Mutating a nanobody against a PAS domain-containing protein

The target is a PAS domain-containing protein from unclassified Candidatus Riflebacteria.

Target sequence: MNNSQLAALAGSMDLLKKIHETTQDVYWAIDKTGFFVFVSASVYQQRGYTPEEVMAMPALNSIYEADRSCAEEIFARGLAIIDKGLTRLPAGHVCLRQSHKNGGYVWTDVVSEFFFDEDREFMFVLGMSRNIDALVAAEQEIVRLREELQQKQI

Starting nanobody, numbered sequentially like the target: QVQLQESGGGLVQAGGSLRLSCAASRSSYSYWKMNWYRQPPGMQRELVATIEIYVETDYADSVKGRFTISRDRARNTVYLQMNSLKPEDTGVYYCNAEEEFFWAETEDEYWGQGTQVTVSS

Co-folded model of the target and the binder:
């Protein structure tokens, strides 16, 4: 490998590091036991837990209590589609609250996909969770501003 | 499953305003596309307004500039602000949720019971 090729590779690695550092997205995988087999280090900044803490509990415990039944239904529906003989599902997309270590929650946009082996056996769900607290706050502000405009028209 | 309940309908004079609300009974915090439809007396149900999973909206030509759809995701509620109402806006208004992309294979629809809007001349 010549010096030009080494510089290009080093530049690509630096770019990947910058992309990773600039996102607050949490990447994860859950196997059929219902536990995380991988969680990216960004979970600490997002939700206050270390990867080790999150991986030591059932994945459902990462979901805010009021949203847990919804998360169970989503997972069960994915498994039911698998039981119909489908071996690959496109990415799912859902907004859920996830627990913060300090007792609150974070609104997250969750994108996930089921993965299967060559024998059509379920392997894991791979996913990404994005903090959308700013979006939720903006939605509420839009509603508030529109209510103010309506009152001024009286 | 999700249950939808509309409210805010009623009788109003032409030129007036109403705000309809559509409350979801469970966390439909998903990527659901939310719609308002209306059924005028003796006519087919027609699409009035749409809000996508984020902030993108679309409207029927007959209501553009007069109606505004919005969402408060934290309250599981979608609104339809109806201004400059006309007698032609009279009908039963329905909230509708389309479960668009739970693993892209299942497209379920959920409907509310409807709320009556009557615009007198």
């Amino acid at each position: 490998m010549n010096n030009s090729q080494l510089a290009a590779l080093a530049g690509s690695m630096d770019l990947l590091k910058k992309i990773h550092e600039t996102t607050q997205d949490v990447y994860w995988a859950i196997d059929k036991t219902g536990f995380f087999v991988f969680v990216s280090a960004s979970v600490y900044q997002q939700r206050g837990y270390t990867p080790e803490e999150v991986m030591a509990m059932p994945a459902l415990n990462s979901i805010y209590e009021a949203d847990r039944s919804c998360a169970e239904e989503i997972f069960a529906r994915g498994l039911a589609i698998i039981d119909k003989g489908l071996t690959r599902l496109p990415a799912g997309h859902v907004c859920l609250r996830q627990s913060h270590k300090n007792g609150g929650y974070v609104w997250t946009d969750v994108v996930s996909e089921f993965f299967f082996d060559e024998d059509r056996e379920f392997m894991f769900v791979l996913g990404m969770s994005r903090n959308i607290d700013a979006l939720v706050a903006a939605e509420q502000e839009i509603v508030r501003l529109r209510e103010e405009l309506q009152q001024k028209q009286i | 499953q999700v249950q939808l309940q509309e409210s805010g309908g009623g009788l109003v004079q032409a030129g007036g305003s109403l705000r309809l609300s559509c409350a979801a009974s469970r966390s439909s915090y998903s990527y659901w596309k939310m719609n308002w439809y209306r059924q005028p007396p003796g006519m087919q149900r027609e699409l009035v307004a749409t809000i996508e999973i984020y902030v993108e909206t679309d409207y029927a030509d007959s209501v553009k500039g007069r109606f505004t759809i919005s969402r408060d995701r934290a309250r599981n509620t979608v609104y339809l602000q109806m201004n400059s109402l006309k007698p032609e806006d009279t009908g039963v208004y329905y909230c509708n949720a389309e479960e668009e992309f739970f693993w892209a294979e299942t497209e379920d629809e959920y409907w509310g019971q409807g709320t009556q809007v009557t615009v007198s001349s």

Every structure and binding outcome here is a computed prediction, not a measurement.

The first trial is Y54F, in the binder's CDR2 loop, where Y54 hydrogen-bonds to target D109 and rests against target L135. In predicted binding, the mutation makes the binder inferior to the starting design. The variant cannot be placed reliably on the target. Phenylalanine lacks only the hydroxyl, so that group's hydrogen bond probably matters.

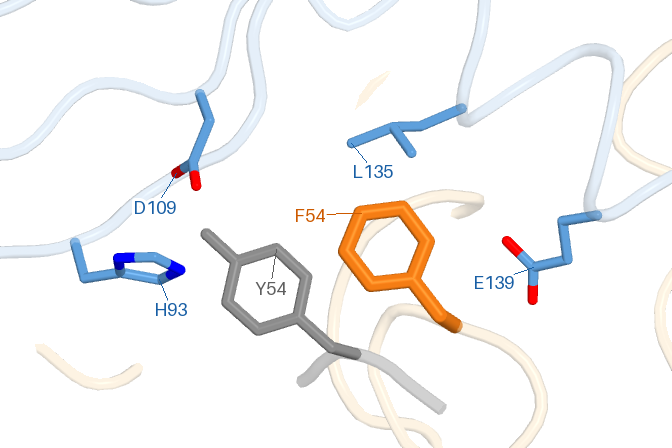
Y54F near target D109 and L135, with the old side chain gray, the new one orange and target residues blue. These views use one predicted model apiece and draw its polar contacts as dashes; the text follows the consensus of the predictions, so the two can differ.

D108L replaces a CDR3 aspartate that forms a salt bridge with target R77. The variant is expected to bind about as well as the starting design, which stays in place. Leucine lies against R77, and new contacts elsewhere may help offset the lost charge pair.

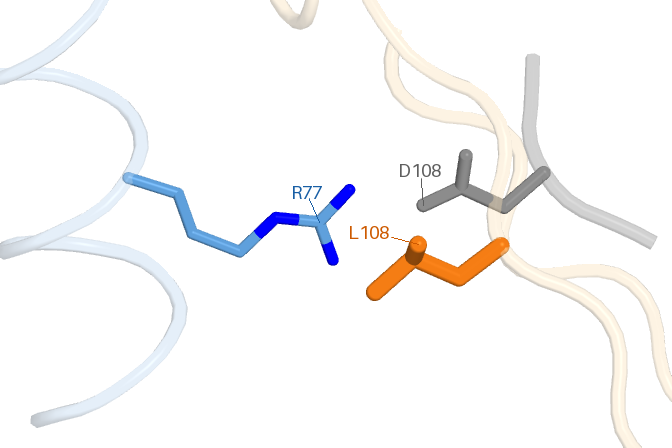
D108L beside target R77.

Y29N/I53W changes a CDR1 tyrosine with no lasting contact and a CDR2 isoleucine that touches target H93. With both, the binder is predicted to bind better, and they are carried forward. N29 meets target C70 and hydrogen-bonds to the backbone of target C95, partly through its own backbone. W53 covers target H93, V94, C95 and D109, hydrogen-bonding to H93 and D109. An amide suits exposed strand backbone, and an indole offers a broad face plus a donor, but their contributions are not separated here.

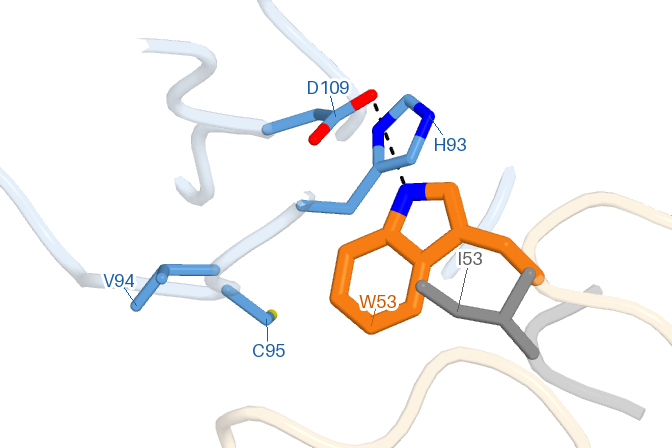
I53W with target H93, V94, C95 and D109.

N29Y/Y54I alters the binder's hydrogen-bond partners for target C95 and D109. Once it is introduced, the nanobody is predicted to become a weaker binder than the best design so far. The pose shifts, and both new residues only graze the target. Lost hydrogen bonds at either site could be responsible.

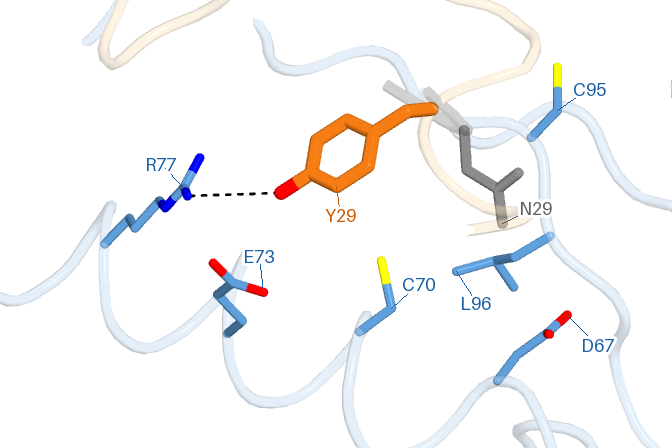
N29Y among target C70, E73, R77 and C95.

S27H/W53N/Y54D replaces a CDR1 serine with no regular partner and both aromatics that contact target D109. Compared with the best design so far, the variant shows a large loss of predicted affinity. No dependable bound arrangement emerges. Plausibly, too much packing surface is gone, and D54 brings a like charge toward target D109.

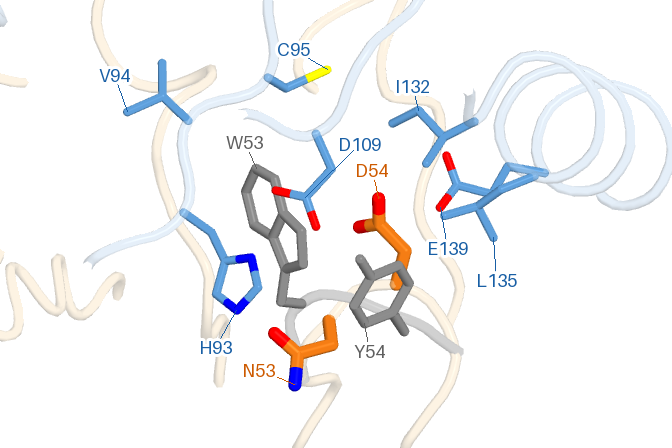
W53N/Y54D laid onto the earlier pose, near target H93, D109 and L135.

V55S changes a CDR2 valine that only brushes target L135. In modeled binding, this makes the binder superior to the best design so far, and it is kept. S55 sits against target E139 and hydrogen-bonds to it, while binder R73 gives up its backbone bond to that residue. A small hydroxyl seems to suit this acidic spot on the helix.

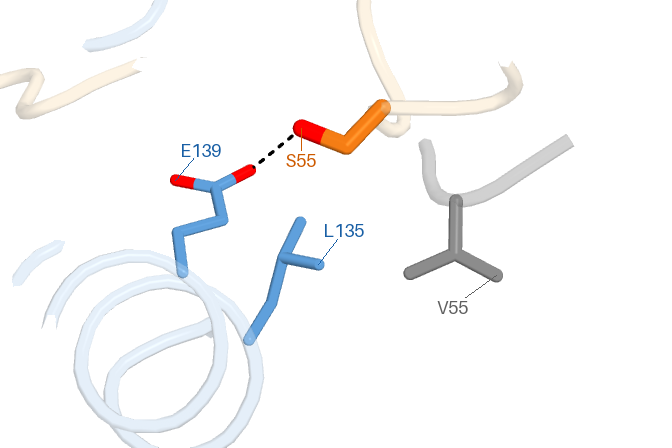
V55S beside target L135 and E139.

Y54R replaces the tyrosine bonded to target D109. The variant is expected to fall short of the best design so far in binding. Arginine merely skims target D109, L135 and E139, suggesting that an opposite charge cannot substitute for a well-placed hydroxyl on a rigid ring.

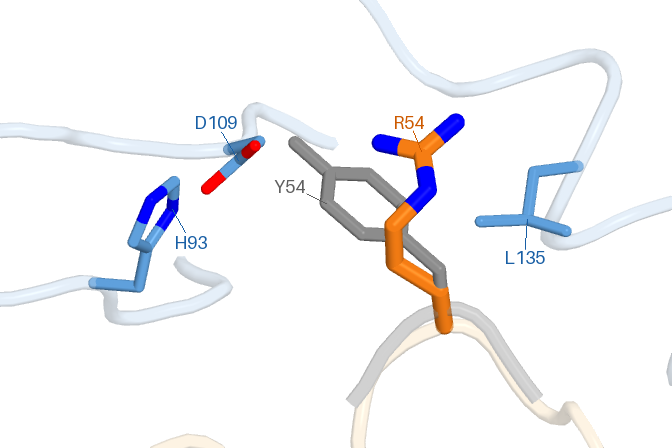
Y54R with target H93, D109 and L135.

F102L changes a CDR3 ring lying on target P90 and A91. With it, the binder is predicted to bind much as before, so F102 stays. Leucine still reaches P90, which apparently suffices in this arrangement of the loop.

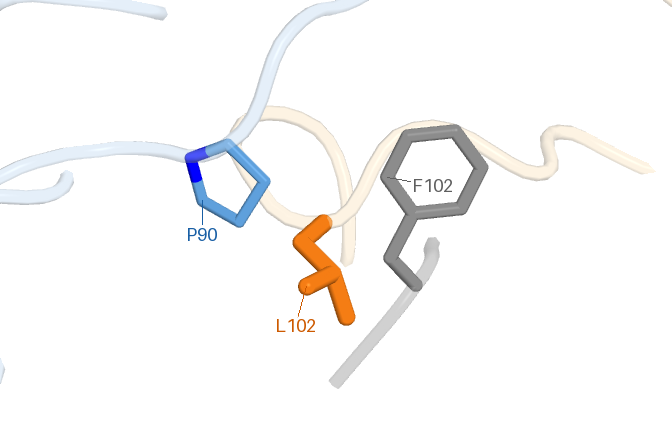
F102L near target P90, with the old binder laid onto the new pose.

Next door, F101L replaces a phenylalanine with no persistent target contact. The nanobody is predicted to become a tighter binder, and L101 is retained. It nestles against target I74, A91 and G92, bonding backbone to backbone with G92, while binder F102 gains target G78, I81 and F114. The smaller side chain may let the loop settle between helix and strand.

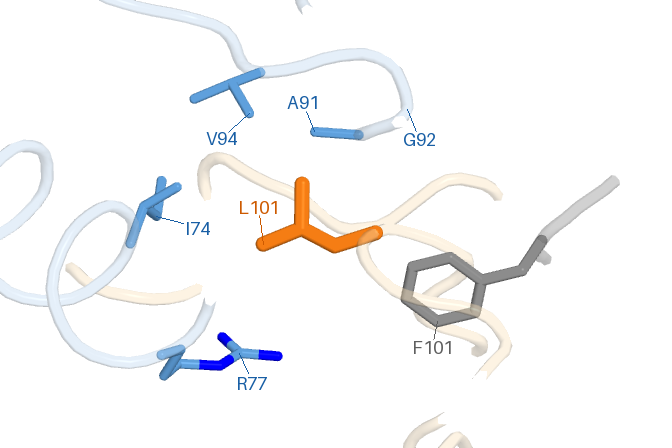
F101L near target I74, A91 and G92, with the old binder laid onto the new pose.

In R26S/S27V/S55Y, the original R26 has no stable partner, S27 grazes target C70, and S55 bonds to target E139. Against the best design so far, the variant shows a large drop in computed affinity. None of the new residues holds the target, and binder N29 loses its bonds to target C95. Either the CDR1 changes or the bulky tyrosine could be at fault.

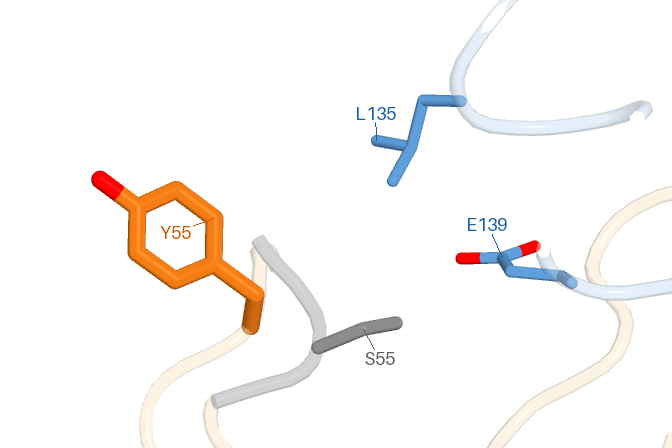
S55Y beside target L135 and E139.

The next trial is S30F/F102Y/E105Y. Binder S30 lightly touches target R77, H93 and V94; F102 lies among target R77, G78, I81, L89, A91 and F114; and E105 pairs with target R77 and touches I81. The combination makes predicted binding inferior to that of the best design so far. F30 gains the target helix from C70 to R77, but Y102 contacts only target P90 and A91, and Y105 disengages. The disturbance to CDR3 probably outweighs the added packing.

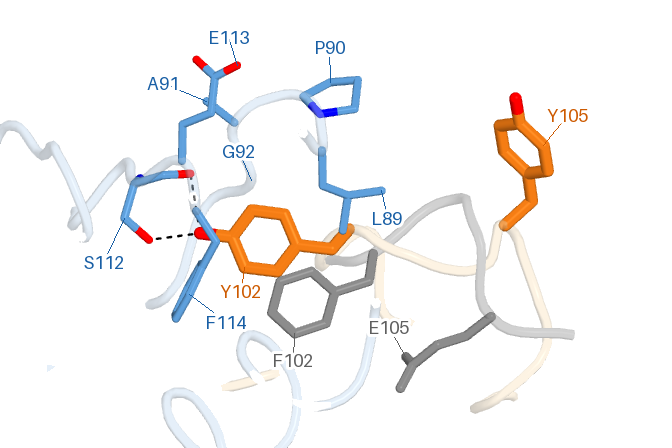
F102Y/E105Y near target L89, P90, A91 and F114.

N29Y alone replaces the asparagine that touches target C70 and bonds to target C95. The variant is expected to bind far less well than the best design so far. Tyrosine finds no lasting contact, and binder R73 and A74 leave target W107. This isolates the value of N29, whose compact amide seems to fit along the strand where a ring cannot.

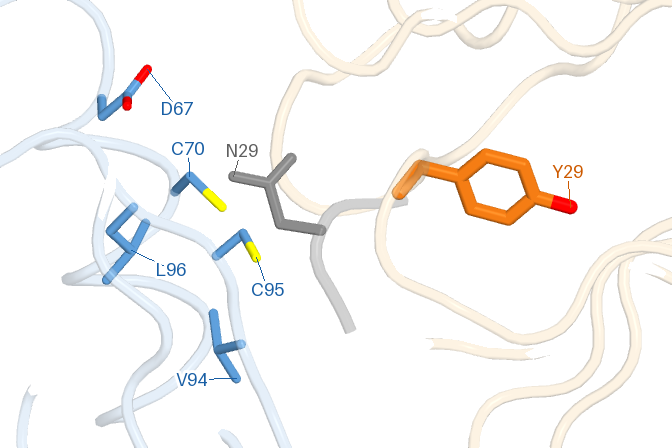
N29Y near target C70, V94 and C95.

E100W/L101P changes a glutamate that brushes target G92 and the leucine bonded to G92's backbone. Given this pair, the binder is predicted to bind worse. W100 covers target G92 and H93 and bonds to the H93 backbone, but P101 loses contact. Proline has no backbone NH to donate and restricts the loop, which may explain the net loss.

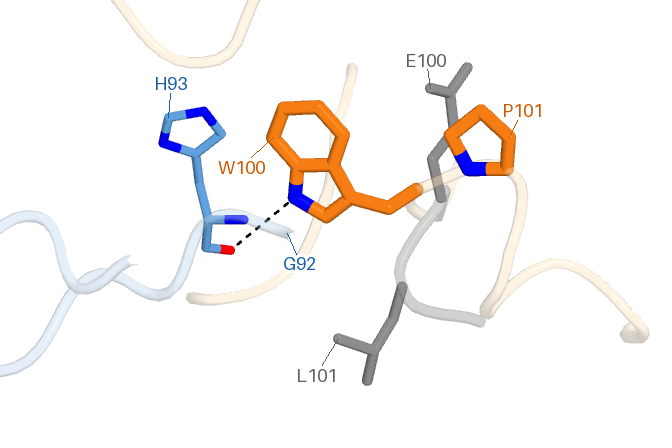
E100W/L101P at target G92 and H93, with the old binder laid onto the new pose.

R26Q replaces an arginine that paired with target E73 at the start but now has no consistent contact. The nanobody is predicted to become a weaker binder. Glutamine hardly reaches E73, and binder N29 and L101 both lose their backbone pairing with the target. The local contacts do not explain these distant effects.

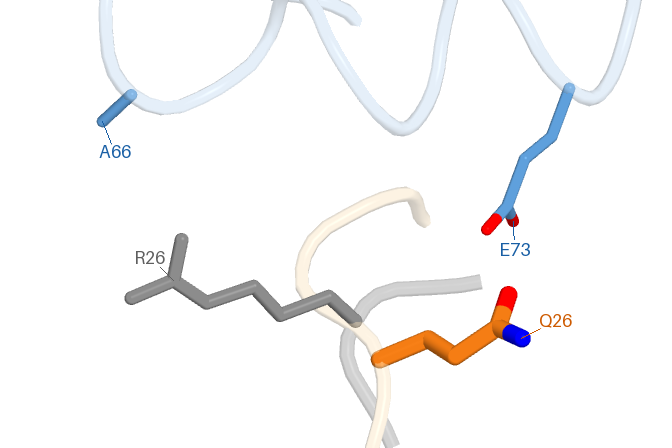
R26Q near target A66 and E73.

E99D shortens a CDR3 acid that forms a salt bridge with target R77. Relative to the best design so far, predicted affinity is essentially unchanged, and E99 stays. Aspartate keeps the bridge, perhaps because the flexible arginine accommodates either length.

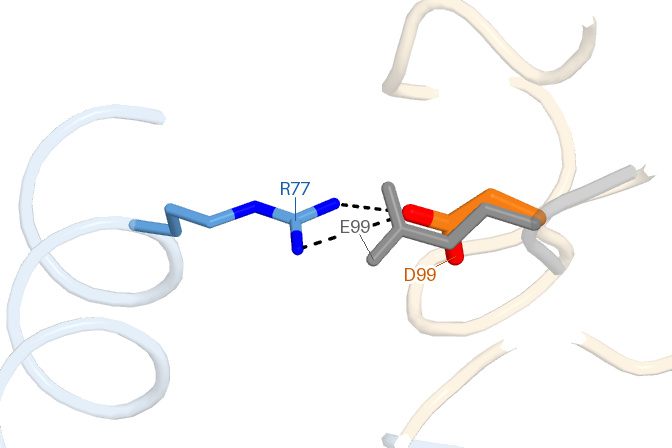
E99D beside target R77.

S27A/W32Q/S55Q changes residues that respectively graze target C70, rest on target H93 and bond to target E139. In computed binding, it leaves the binder far inferior to the best design so far. Q32 and Q55 preserve their predecessors' contacts, although binder N29, R73 and F102 each lose some packing. The contacts do not readily explain so large a drop.

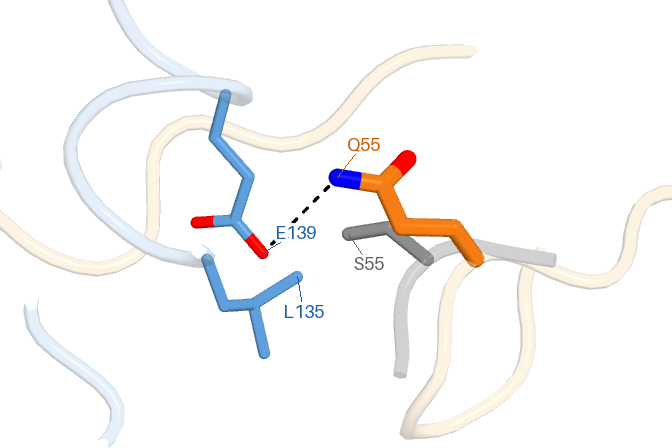
S55Q beside target L135 and E139.

In W32N/A104G/E105H, the original W32 rests on target H93, A104 skims target I81 and K84, and E105 contacts target R77 and I81. The variant is expected to surpass the best design so far in binding, and all three mutations are kept. N32 and G104 make no lasting contact, H105 lies against target L86 and L89, and binder W103 gains a backbone bond with target P90. Glycine's flexibility may help the histidine ring reach those leucines, but no single mutation can be credited.

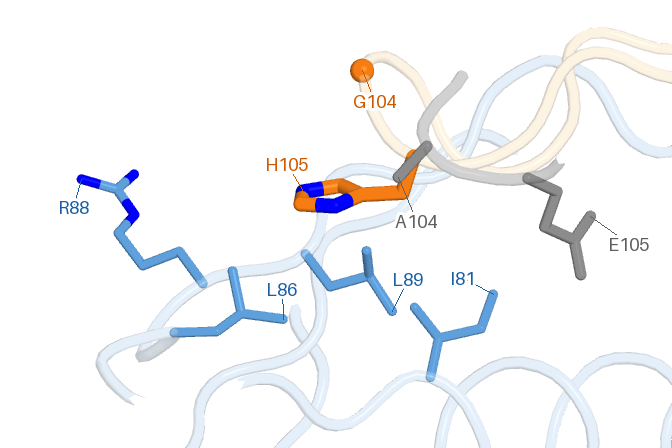
A104G/E105H near target I81, L86 and L89, with the old binder laid onto the new pose.

The best design overall carries Y29N/W32N/I53W/V55S/F101L/A104G/E105H. Its interface is modeled confidently, and it is predicted to bind far better than the start.

Final sequence: QVQLQESGGGLVQAGGSLRLSCAASRSSNSYNKMNWYRQPPGMQRELVATIEWYSETDYADSVKGRFTISRDRARNTVYLQMNSLKPEDTGVYYCNAEEELFWGHTEDEYWGQGTQVTVSS

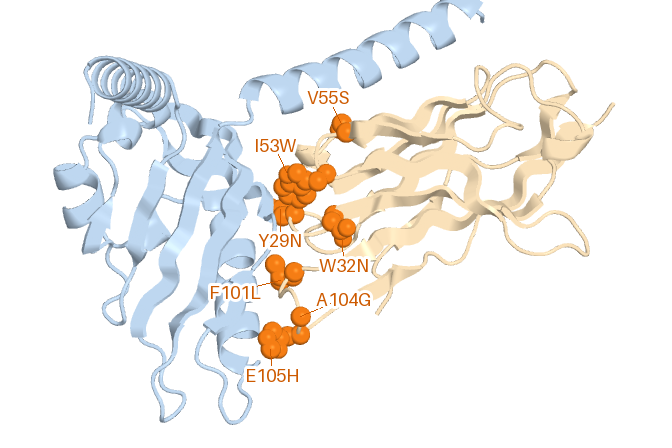
The final complex, with the target pale blue, the binder pale orange and side chains that differ from the start as orange spheres.

The predictions favor a binder that hydrogen-bonds to the target backbone from P90 to C95, using a compact asparagine at binder position 29, leucine at 101 and the backbone of W103. Around target D109 they favor aromatics that can donate a hydrogen bond, W53 and Y54, with a small serine at 55 for target E139. In CDR3, the rings of F102 and H105 cover the hydrophobic patch around target I81, L86 and L89, and either acid at 99 pairs with target R77. Binder framework residues, including R19, R71, R73, Y79 and Q81, line the target's C-terminal helix, though no trial tests them.

The predictions disfavor tyrosine at binder position 29, phenylalanine or arginine at 54, and glutamine at the seemingly idle 26. Proline at 101 and larger side chains at 55 also look best avoided, although they appear only alongside other mutations.